# Reading a minibinder's interface with a DUF4351 protein

The target, a DUF4351 domain-containing protein from Nocardia: MTGADRLRAEGRVEGRVEGRAEGRVEGEAKVLIRQITRKFGIPSAQVADTVRSAGTAQLELWADRILTATTLDEIFAP

The starting design, a 94-residue minibinder: SKEERRRRMKITFVEDKSGNSYIKVENVDYEGLRDFIRFVAEKYGLEDAVPEDIEVDEDSIVENIQRLQAKLSDDEMKEATEEFQKQLEEEAQQ

The two are predicted to dock like this:
């Protein structure tokens, strides 16, 4: 196996992992928007943009908070 | 009649005391929400902001409502929501 073959294979694997991570984050954002919609209602465009721009750690924190939140502010508090 | 006892979709623009707003939907009817999207778009001349063939799944409906919200004030969305709800209530009384 040449060094070019190894670099090509490594680049291909890295690209697939990053693509799957982006898909998972996008999926998590969609799930959170559904949860907000069902608990409260269809959120504003600003709230939706906030959710869609967040990373996995932030989305998971908000998903935990929504279980007990009585207002949208409680979900998105620092 | 038995159809009058059937739960009907109710759509409400909610403003909470923290300044957040959202559109609450009871007895969800996604074809009814597609009608709402078209109503809002026509009322404010925003037909180009939404597809002509709006898919009637939850995600597509929410995304299209949010596209309209991004181009409207809270007062405009509230007025459109109240007008649409009034039409739903008038249809239920026929």
């Amino acid at each position: 196996m040449t060094g070019a073959d190894r670099l090509r294979a490594e680049g291909r694997v890295e690209g697939r992992v990053e693509g799957r991570a982006e898909g998972r984050v996008e999926g998590e954002a969609k799930v959170l928007i559904r949860q907000i919609t069902r608990k409260f209602g269809i959120p504003s465009a600003q709230v939706a943009d906030t959710v869609r721009s967040a990373g996995t750690a932030q989305l998971e924190l908000w998903a935990d908070r929504i279980l007990t939140a009585t207002t949208l502010d409680e979900i998105f508090a620092p | 009649s038995k159809e009058e006892r059937r739960r009907r979709m109710k759509i409400t623009f909610v403003e909470d005391k923290s300044g957040n707003s959202y559109i609450k939907v009871e007895n969800v009817d996604y074809e009814g929400l597609r009608d709402f999207i078209r109503f809002v778009a026509e009322k404010y001349g925003l037909e180009d902001a939404v597809p002509e063939d709006i898919e009637v799944d939850e995600d597509s409906i929410v995304e299209n409502i949010q596209r309209l919200q991004a181009k409207l004030s809270d007062d405009e969305m509230k007025e459109a929501t109240e007008e649409f709800q009034k039409q739903l209530e008038e249809e239920a009384q026929q």

The site centers on a target loop, Gly41 to Ser44, flanked by helices carrying Lys30, Arg34, Arg38, Phe40, Arg52, Leu72 and Asp73. The binder lays its second strand along this loop and its second helix alongside. All structures and binding outcomes here are computed rather than measured.

Each mutant is compared with its parent, the best design so far. Residues belong to the binder unless assigned to the target.

## The second strand and the charged flank

Problem: What happens to predicted binding in the I23L/E58D mutant?

Solution: It likely stays put, so the parent remains. Leu23 keeps Ile23's backbone hydrogen bond to target Ile42. On the second helix, Asp58 loses Glu58's packing on target Arg34 and salt bridge to Arg38, suggesting that these are dispensable.

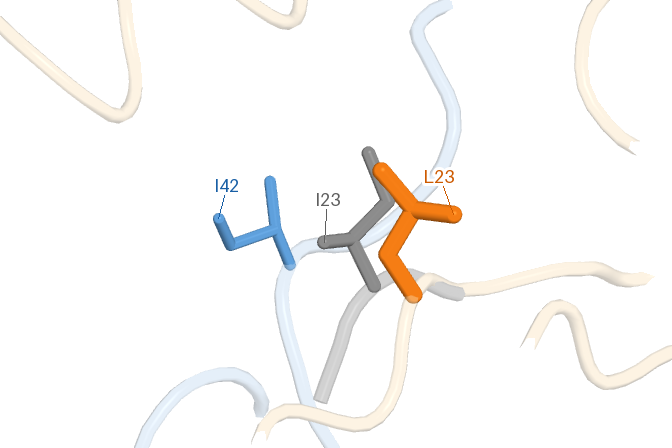
I23L beside target Ile42, with the old side chain gray, the new one orange and target residues blue. In every panel, a dashed line is a polar contact in that particular model; only those that persist from model to model count as bonds in the text.

Problem: Does Y22R/E58D bind less or more avidly than the parent?

Solution: Far less avidly, by prediction. Tyr22 packs on target Phe40 and Gly41. Arg22 still meets Phe40, hydrogen-bonding to its backbone, but leaves Gly41, while Asn20 loses target Leu72. Asp58 retains the salt bridge here and was tolerated before, so suspicion falls on placing a charge against a nonpolar patch.

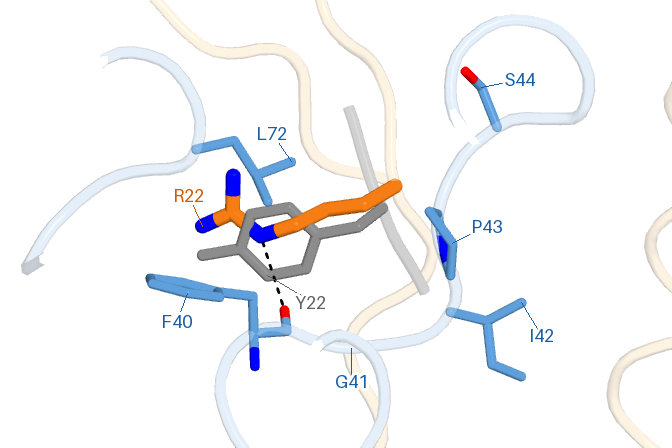
Y22R near target Phe40, Gly41 and Leu72.

Problem: How does K24L/D59E look for binding?

Solution: Poor; predicted binding deteriorates sharply. Strand position 24 only grazes target Phe40 and Gly41 with either side chain. The longer Glu59 trades Asp59's salt bridge with target Arg34 for one with Lys30. That exchange hardly explains so large a loss.

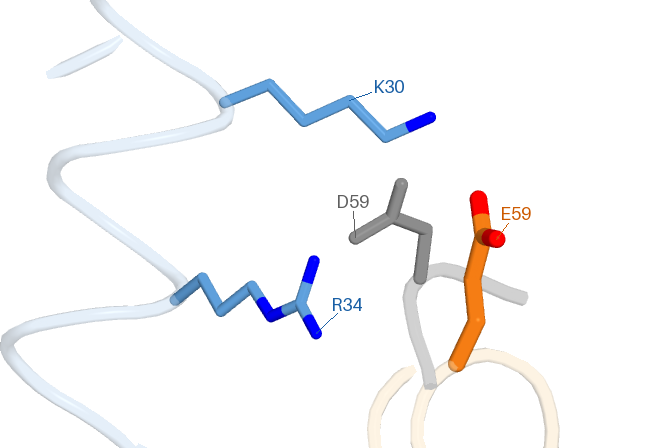
D59E with target Lys30 and Arg34.

Problem: If N20R and Y22K were the only differences from the parent, would binding remain the same?

Solution: No, it is predicted to fall steeply. Arg20 keeps Asn20's contact with target Leu72, adds Val47 and Phe76, and forms a salt bridge with Asp73. Lys22, however, holds only target Phe40. A positive charge at 22 again seems costly, although Arg20 may share the blame.

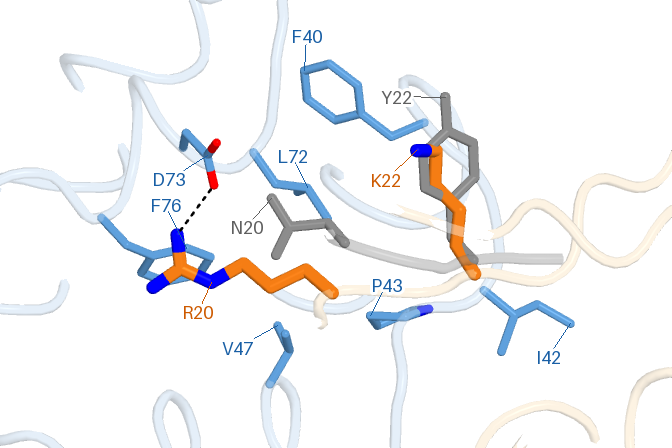
Y22K and N20R among target Phe40, Val47, Leu72, Asp73 and Phe76.

## The second helix and its neighbors

Problem: Would D59L/Q66S bind better or worse than the parent?

Solution: Worse, in the model. Leu59 rests on target Lys30 instead of pairing with Arg34. Gln66 hydrogen-bonds to target Arg52 and the Pro43 backbone, whereas Ser66, probably too short to reach them, merely packs on Ala45.

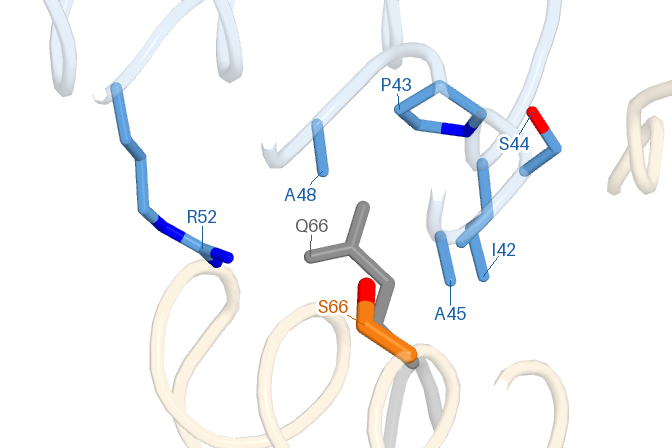
Q66S near target Pro43, Ala45 and Arg52.

Problem: What happens to binding with D59F/V62I?

Solution: It likely holds steady, and the parent stays. Phe59 gives up the salt bridge but lies against target Lys30 and Arg34, whose long side chains offer nonpolar surface. Ile62 keeps Val62's contact with target Ile42 and adds Thr37. Packing may compensate for the lost charge pair.

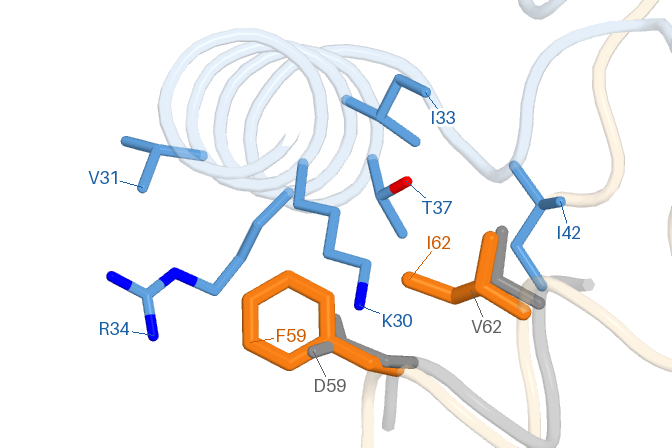
V62I and D59F with target Lys30, Arg34, Thr37 and Ile42.

Problem: Is Y22H/E63D a less or more avid binder than the parent?

Solution: Much less avid, the model predicts. His22 still packs on target Phe40 and Gly41 and adds Leu72, while Asp63 loses Glu63's faint touch on target Lys30 and Arg52. Asp16 gains a hydrogen bond to the target's Leu72 backbone but crowds the like-charged Asp73. That repulsion, or histidine's polarity, could contribute.

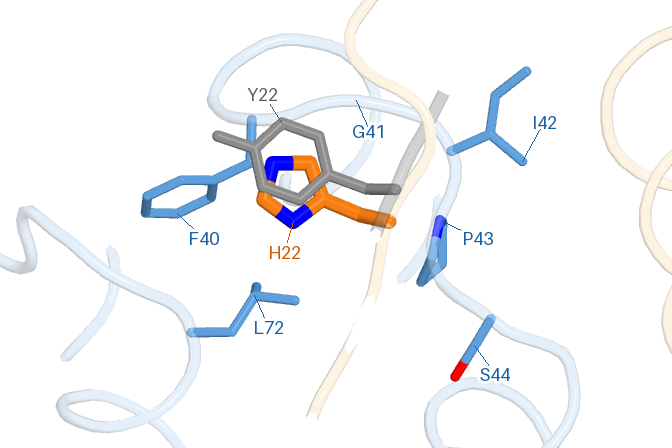
Y22H beside target Phe40, Gly41 and Leu72.

Problem: How does E58A/Q66M look for binding?

Solution: Unfavorable; computed binding weakens. Ala58 has no lasting target contact. Met66 exchanges glutamine's hydrogen bonds for packing on target Ile42, Pro43 and Ala48, while Glu63 pairs with target Arg52. Since losing the contacts at 58 was tolerated earlier, the missing amide at 66 is the likelier cause.

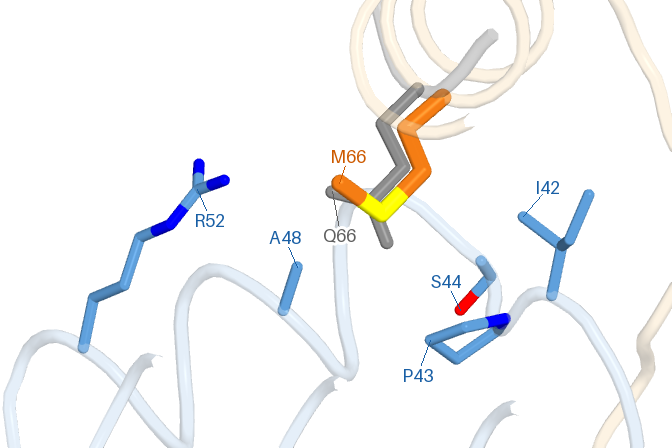
Q66M near target Ile42, Pro43, Ala48 and Arg52.

Problem: With K24L and E63I as the only changes, would binding remain the same?

Solution: No, it is expected to drop greatly, and the model cannot place the binder reliably. Lys24 and Glu63 only skim the target, so their contacts explain little. Both K24L mutants fare badly, as do both mutants at 63, hinting that these residues matter indirectly.

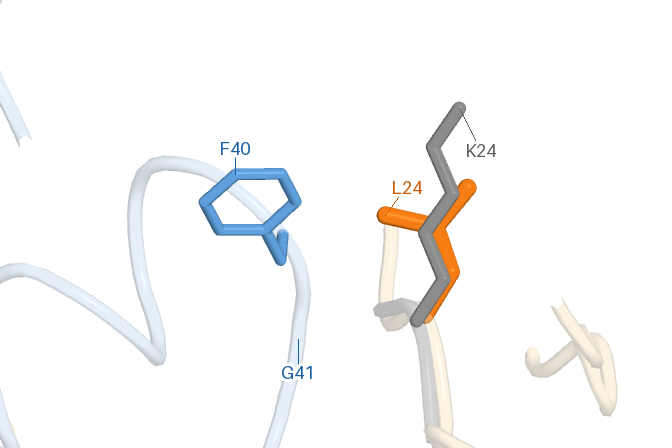
K24L, laid onto the parent's pose, near target Phe40 and Gly41.

Problem: Would D53E/A70K bind better or worse than the parent?

Solution: Better, by prediction, and it becomes the new parent. Loop position 53 makes no stable target contact either way. Lys70 packs on target Ala45, which Ala70 only brushed. Elsewhere, Asp16 engages target Asp73, Asn20 gains Val47, and Glu58 leaves Arg34. Lysine's reach plausibly helps, but neither substitution is tested alone.

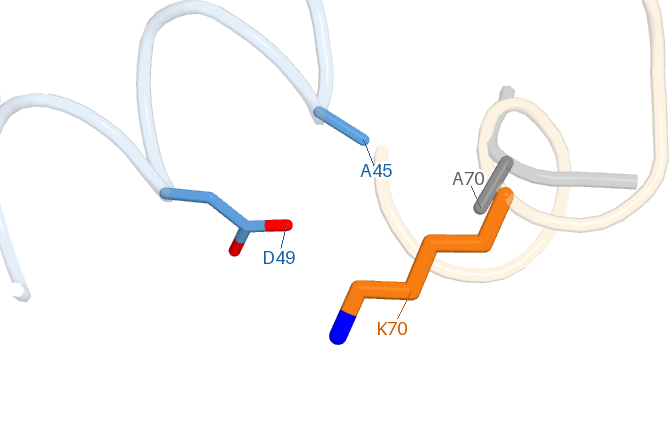
A70K with target Ala45 and Asp49.

## Along the target's loop

Problem: What happens to binding in I23V/L33F?

Solution: It likely goes far down. Val23 preserves the backbone bond to target Ile42, and Phe33, on the first helix, packs on Ile42 where Leu33 scarcely reached. Yet Asp16 loses target Asp73 and Asn20 loses Val47. Reshaping these side chains may shift how the strands sit.

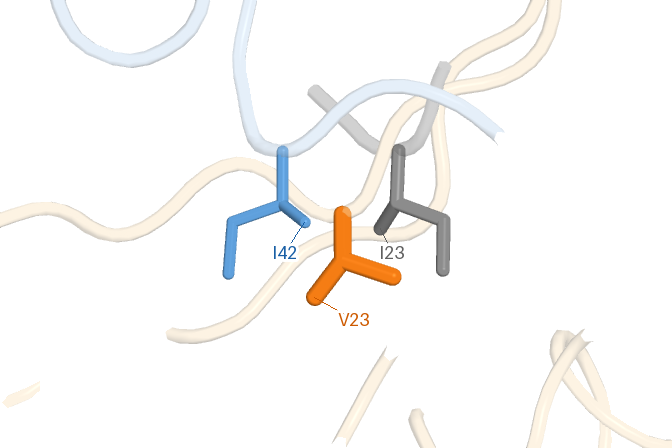
I23V beside target Ile42.

Problem: Does I23P/Q69K bind less or more avidly than the parent?

Solution: Far less avidly in the prediction, which yields no trustworthy arrangement. Proline lacks a backbone amide hydrogen and fits strands poorly, so it probably disrupts pairing with target Ile42. Replacing Gln69, which packs on target Ser44 and hydrogen-bonds to the Ala45 backbone, may also cost something.

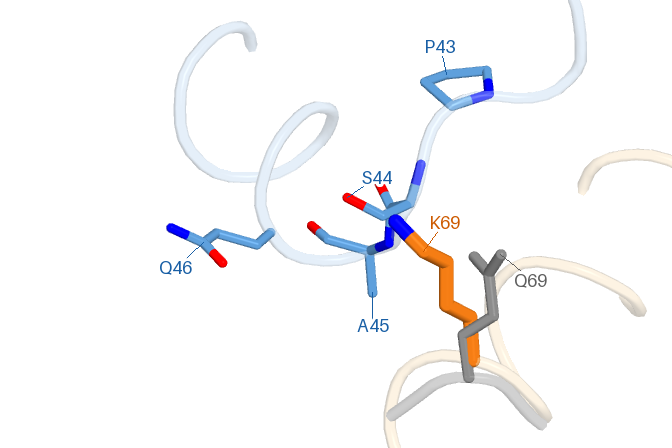
Q69K, laid onto the parent's pose, near target Ser44 and Ala45.

Problem: How does Y22V/I65H look for binding?

Solution: Unremarkable, with predicted binding about unchanged and the parent retained. Val22 keeps target Phe40 and Gly41, trading Leu72 for Ile42 and Pro43. His65 packs on target Ile42 as Ile65 did. Position 22 apparently needs nonpolar surface more than an aromatic ring.

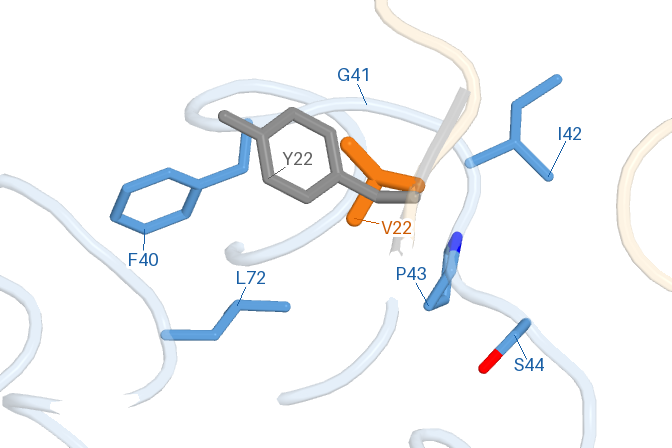
Y22V among target Phe40, Gly41, Ile42, Pro43 and Leu72.

## The strand turn and the helix rim

Problem: If only D16R and N20Q changed, would binding remain the same?

Solution: No, it is computed to decrease. Arg16 forms a salt bridge with target Asp73, replacing Asp16's packing and hydrogen bond to that residue's backbone. Gln20 keeps target Val47 but loses Leu72. Even with Lys70 now pairing with target Asp49, charge attraction seems unable to replace the closer fit.

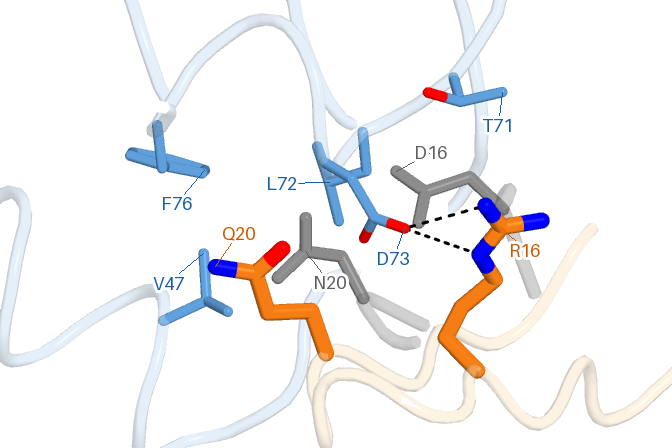
N20Q and D16R near target Val47, Leu72 and Asp73.

Problem: Would D16G/E58Q bind better or worse than the parent?

Solution: Worse, as modelled. Gly16 lets go of target Asp73, and Gln58 swaps the Arg38 salt bridge for packing on target Thr37. Ser18 loses its hydrogen bond to Asp73 and Asn20 leaves Leu72, although Asn20 now bonds to target Asp73 and Gly19 to Ser44. Glycine may loosen the turn.

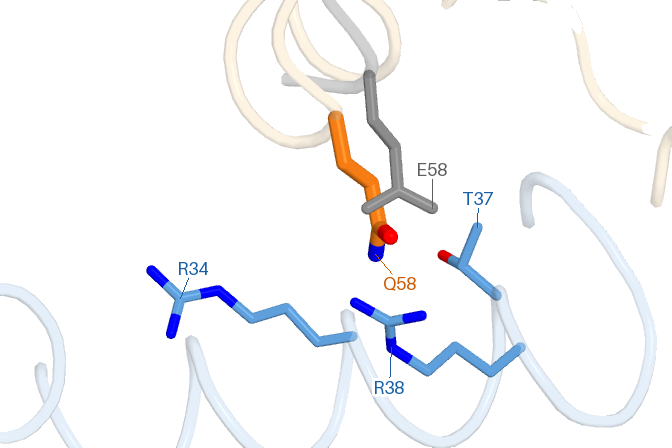
E58Q with target Arg34, Thr37 and Arg38.

Problem: What happens to binding with D16T/Q69W?

Solution: It likely goes up, and this mutant becomes the parent. Thr16 packs on and hydrogen-bonds to target Asp73, which also gains bonds from Asn20 and the backbones of Lys17 and Ser18. Trp69 gives up the bond to target Ala45 but covers Pro43 and Ser44. Removing a like charge and laying a ring on proline are both plausible benefits that cannot be separated here.

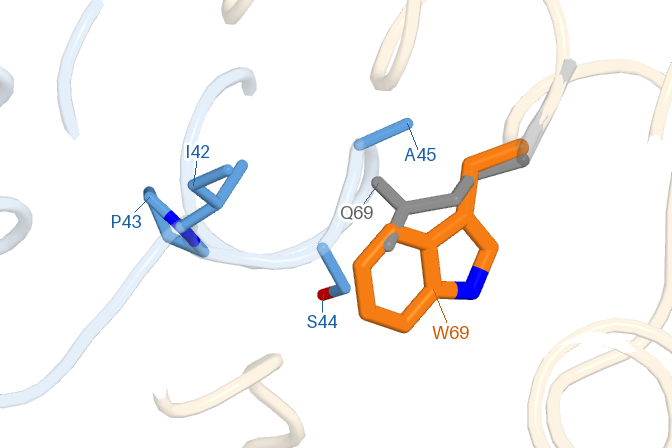
Q69W with target Pro43, Ser44 and Ala45.

## The strand pairing

Problem: Is I23F/L33I less or more avid than the parent?

Solution: Less avid, by prediction. The backbone bond at 23 survives, and both new side chains pack on target Ile42. However, Val25 loses that residue and Gln66 loses its bond to target Pro43. The added packing may displace useful neighbors.

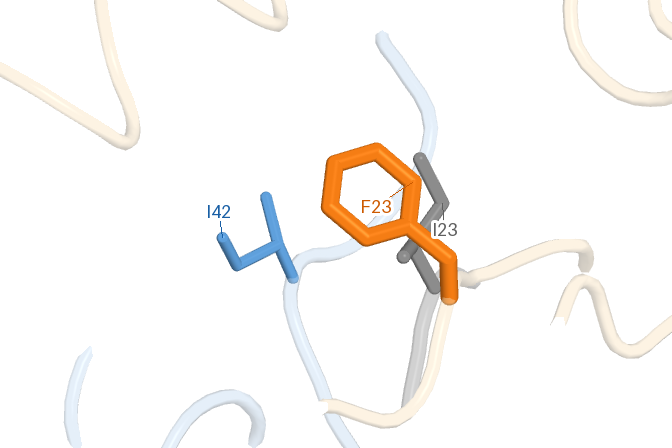
I23F beside target Ile42.

Problem: How does S21Y/E58K look for binding?

Solution: Neutral; predicted binding hardly moves, so the parent stands. Tyr21 keeps Ser21's backbone bond to target Ser44, which needs no particular side chain. Lys58 turns the salt bridge with target Arg38 into a like-charge encounter, and Asn20 loses target Leu72. Position 58 again appears forgiving.

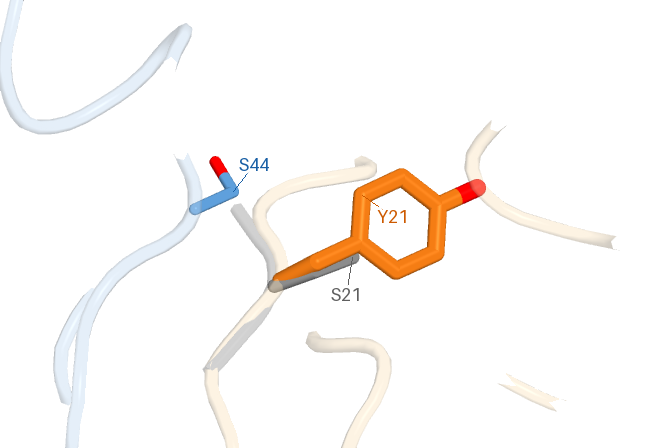
S21Y beside target Ser44.

## What the target asks for

The best design overall carries D16T, D53E, Q69W and A70K: SKEERRRRMKITFVETKSGNSYIKVENVDYEGLRDFIRFVAEKYGLEDAVPEEIEVDEDSIVENIQRLWKKLSDDEMKEATEEFQKQLEEEAQQ

It is predicted to bind far better than the start, with a confidently modelled interface.

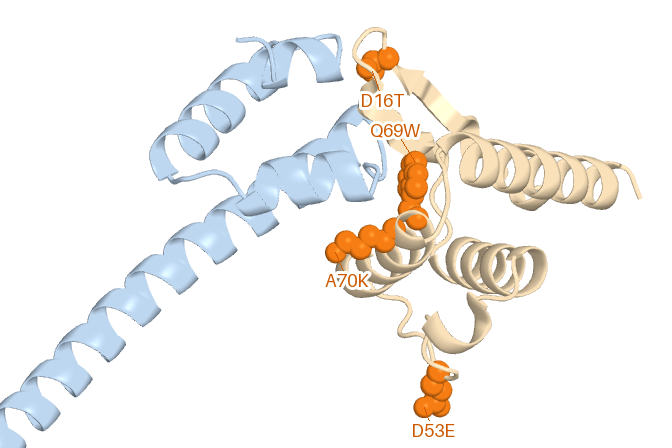
The final complex, with the target pale blue, the binder pale orange and side chains that differ from the start as orange spheres.

The predictions favor a strand whose backbone pairs with target Ser44 and Ile42 through positions 21 and 23. They favor isoleucine or leucine at 23, and tyrosine or valine at 22 against target Phe40 and Gly41. At the turn, small neutral hydrogen-bonding residues, Thr16, Ser18 and Asn20, suit target Asp73.

Val25, Val62 and Ile65 pack around target Ile42. The favored helix also offers Gln66's amide to target Pro43 and Arg52, Trp69's ring to Pro43 and Ser44, and Lys70 to Ala45 and Asp49. The acids at 58 and 59 form salt bridges but appear replaceable in some combinations.

Because substitutions come in pairs, the warnings are inferences. The predictions discourage arginine, lysine or histidine at 22, proline, valine or phenylalanine at 23, and arginine or glycine at 16. They also favor leaving Lys24, Leu33, Glu63 and Gln66 as they are.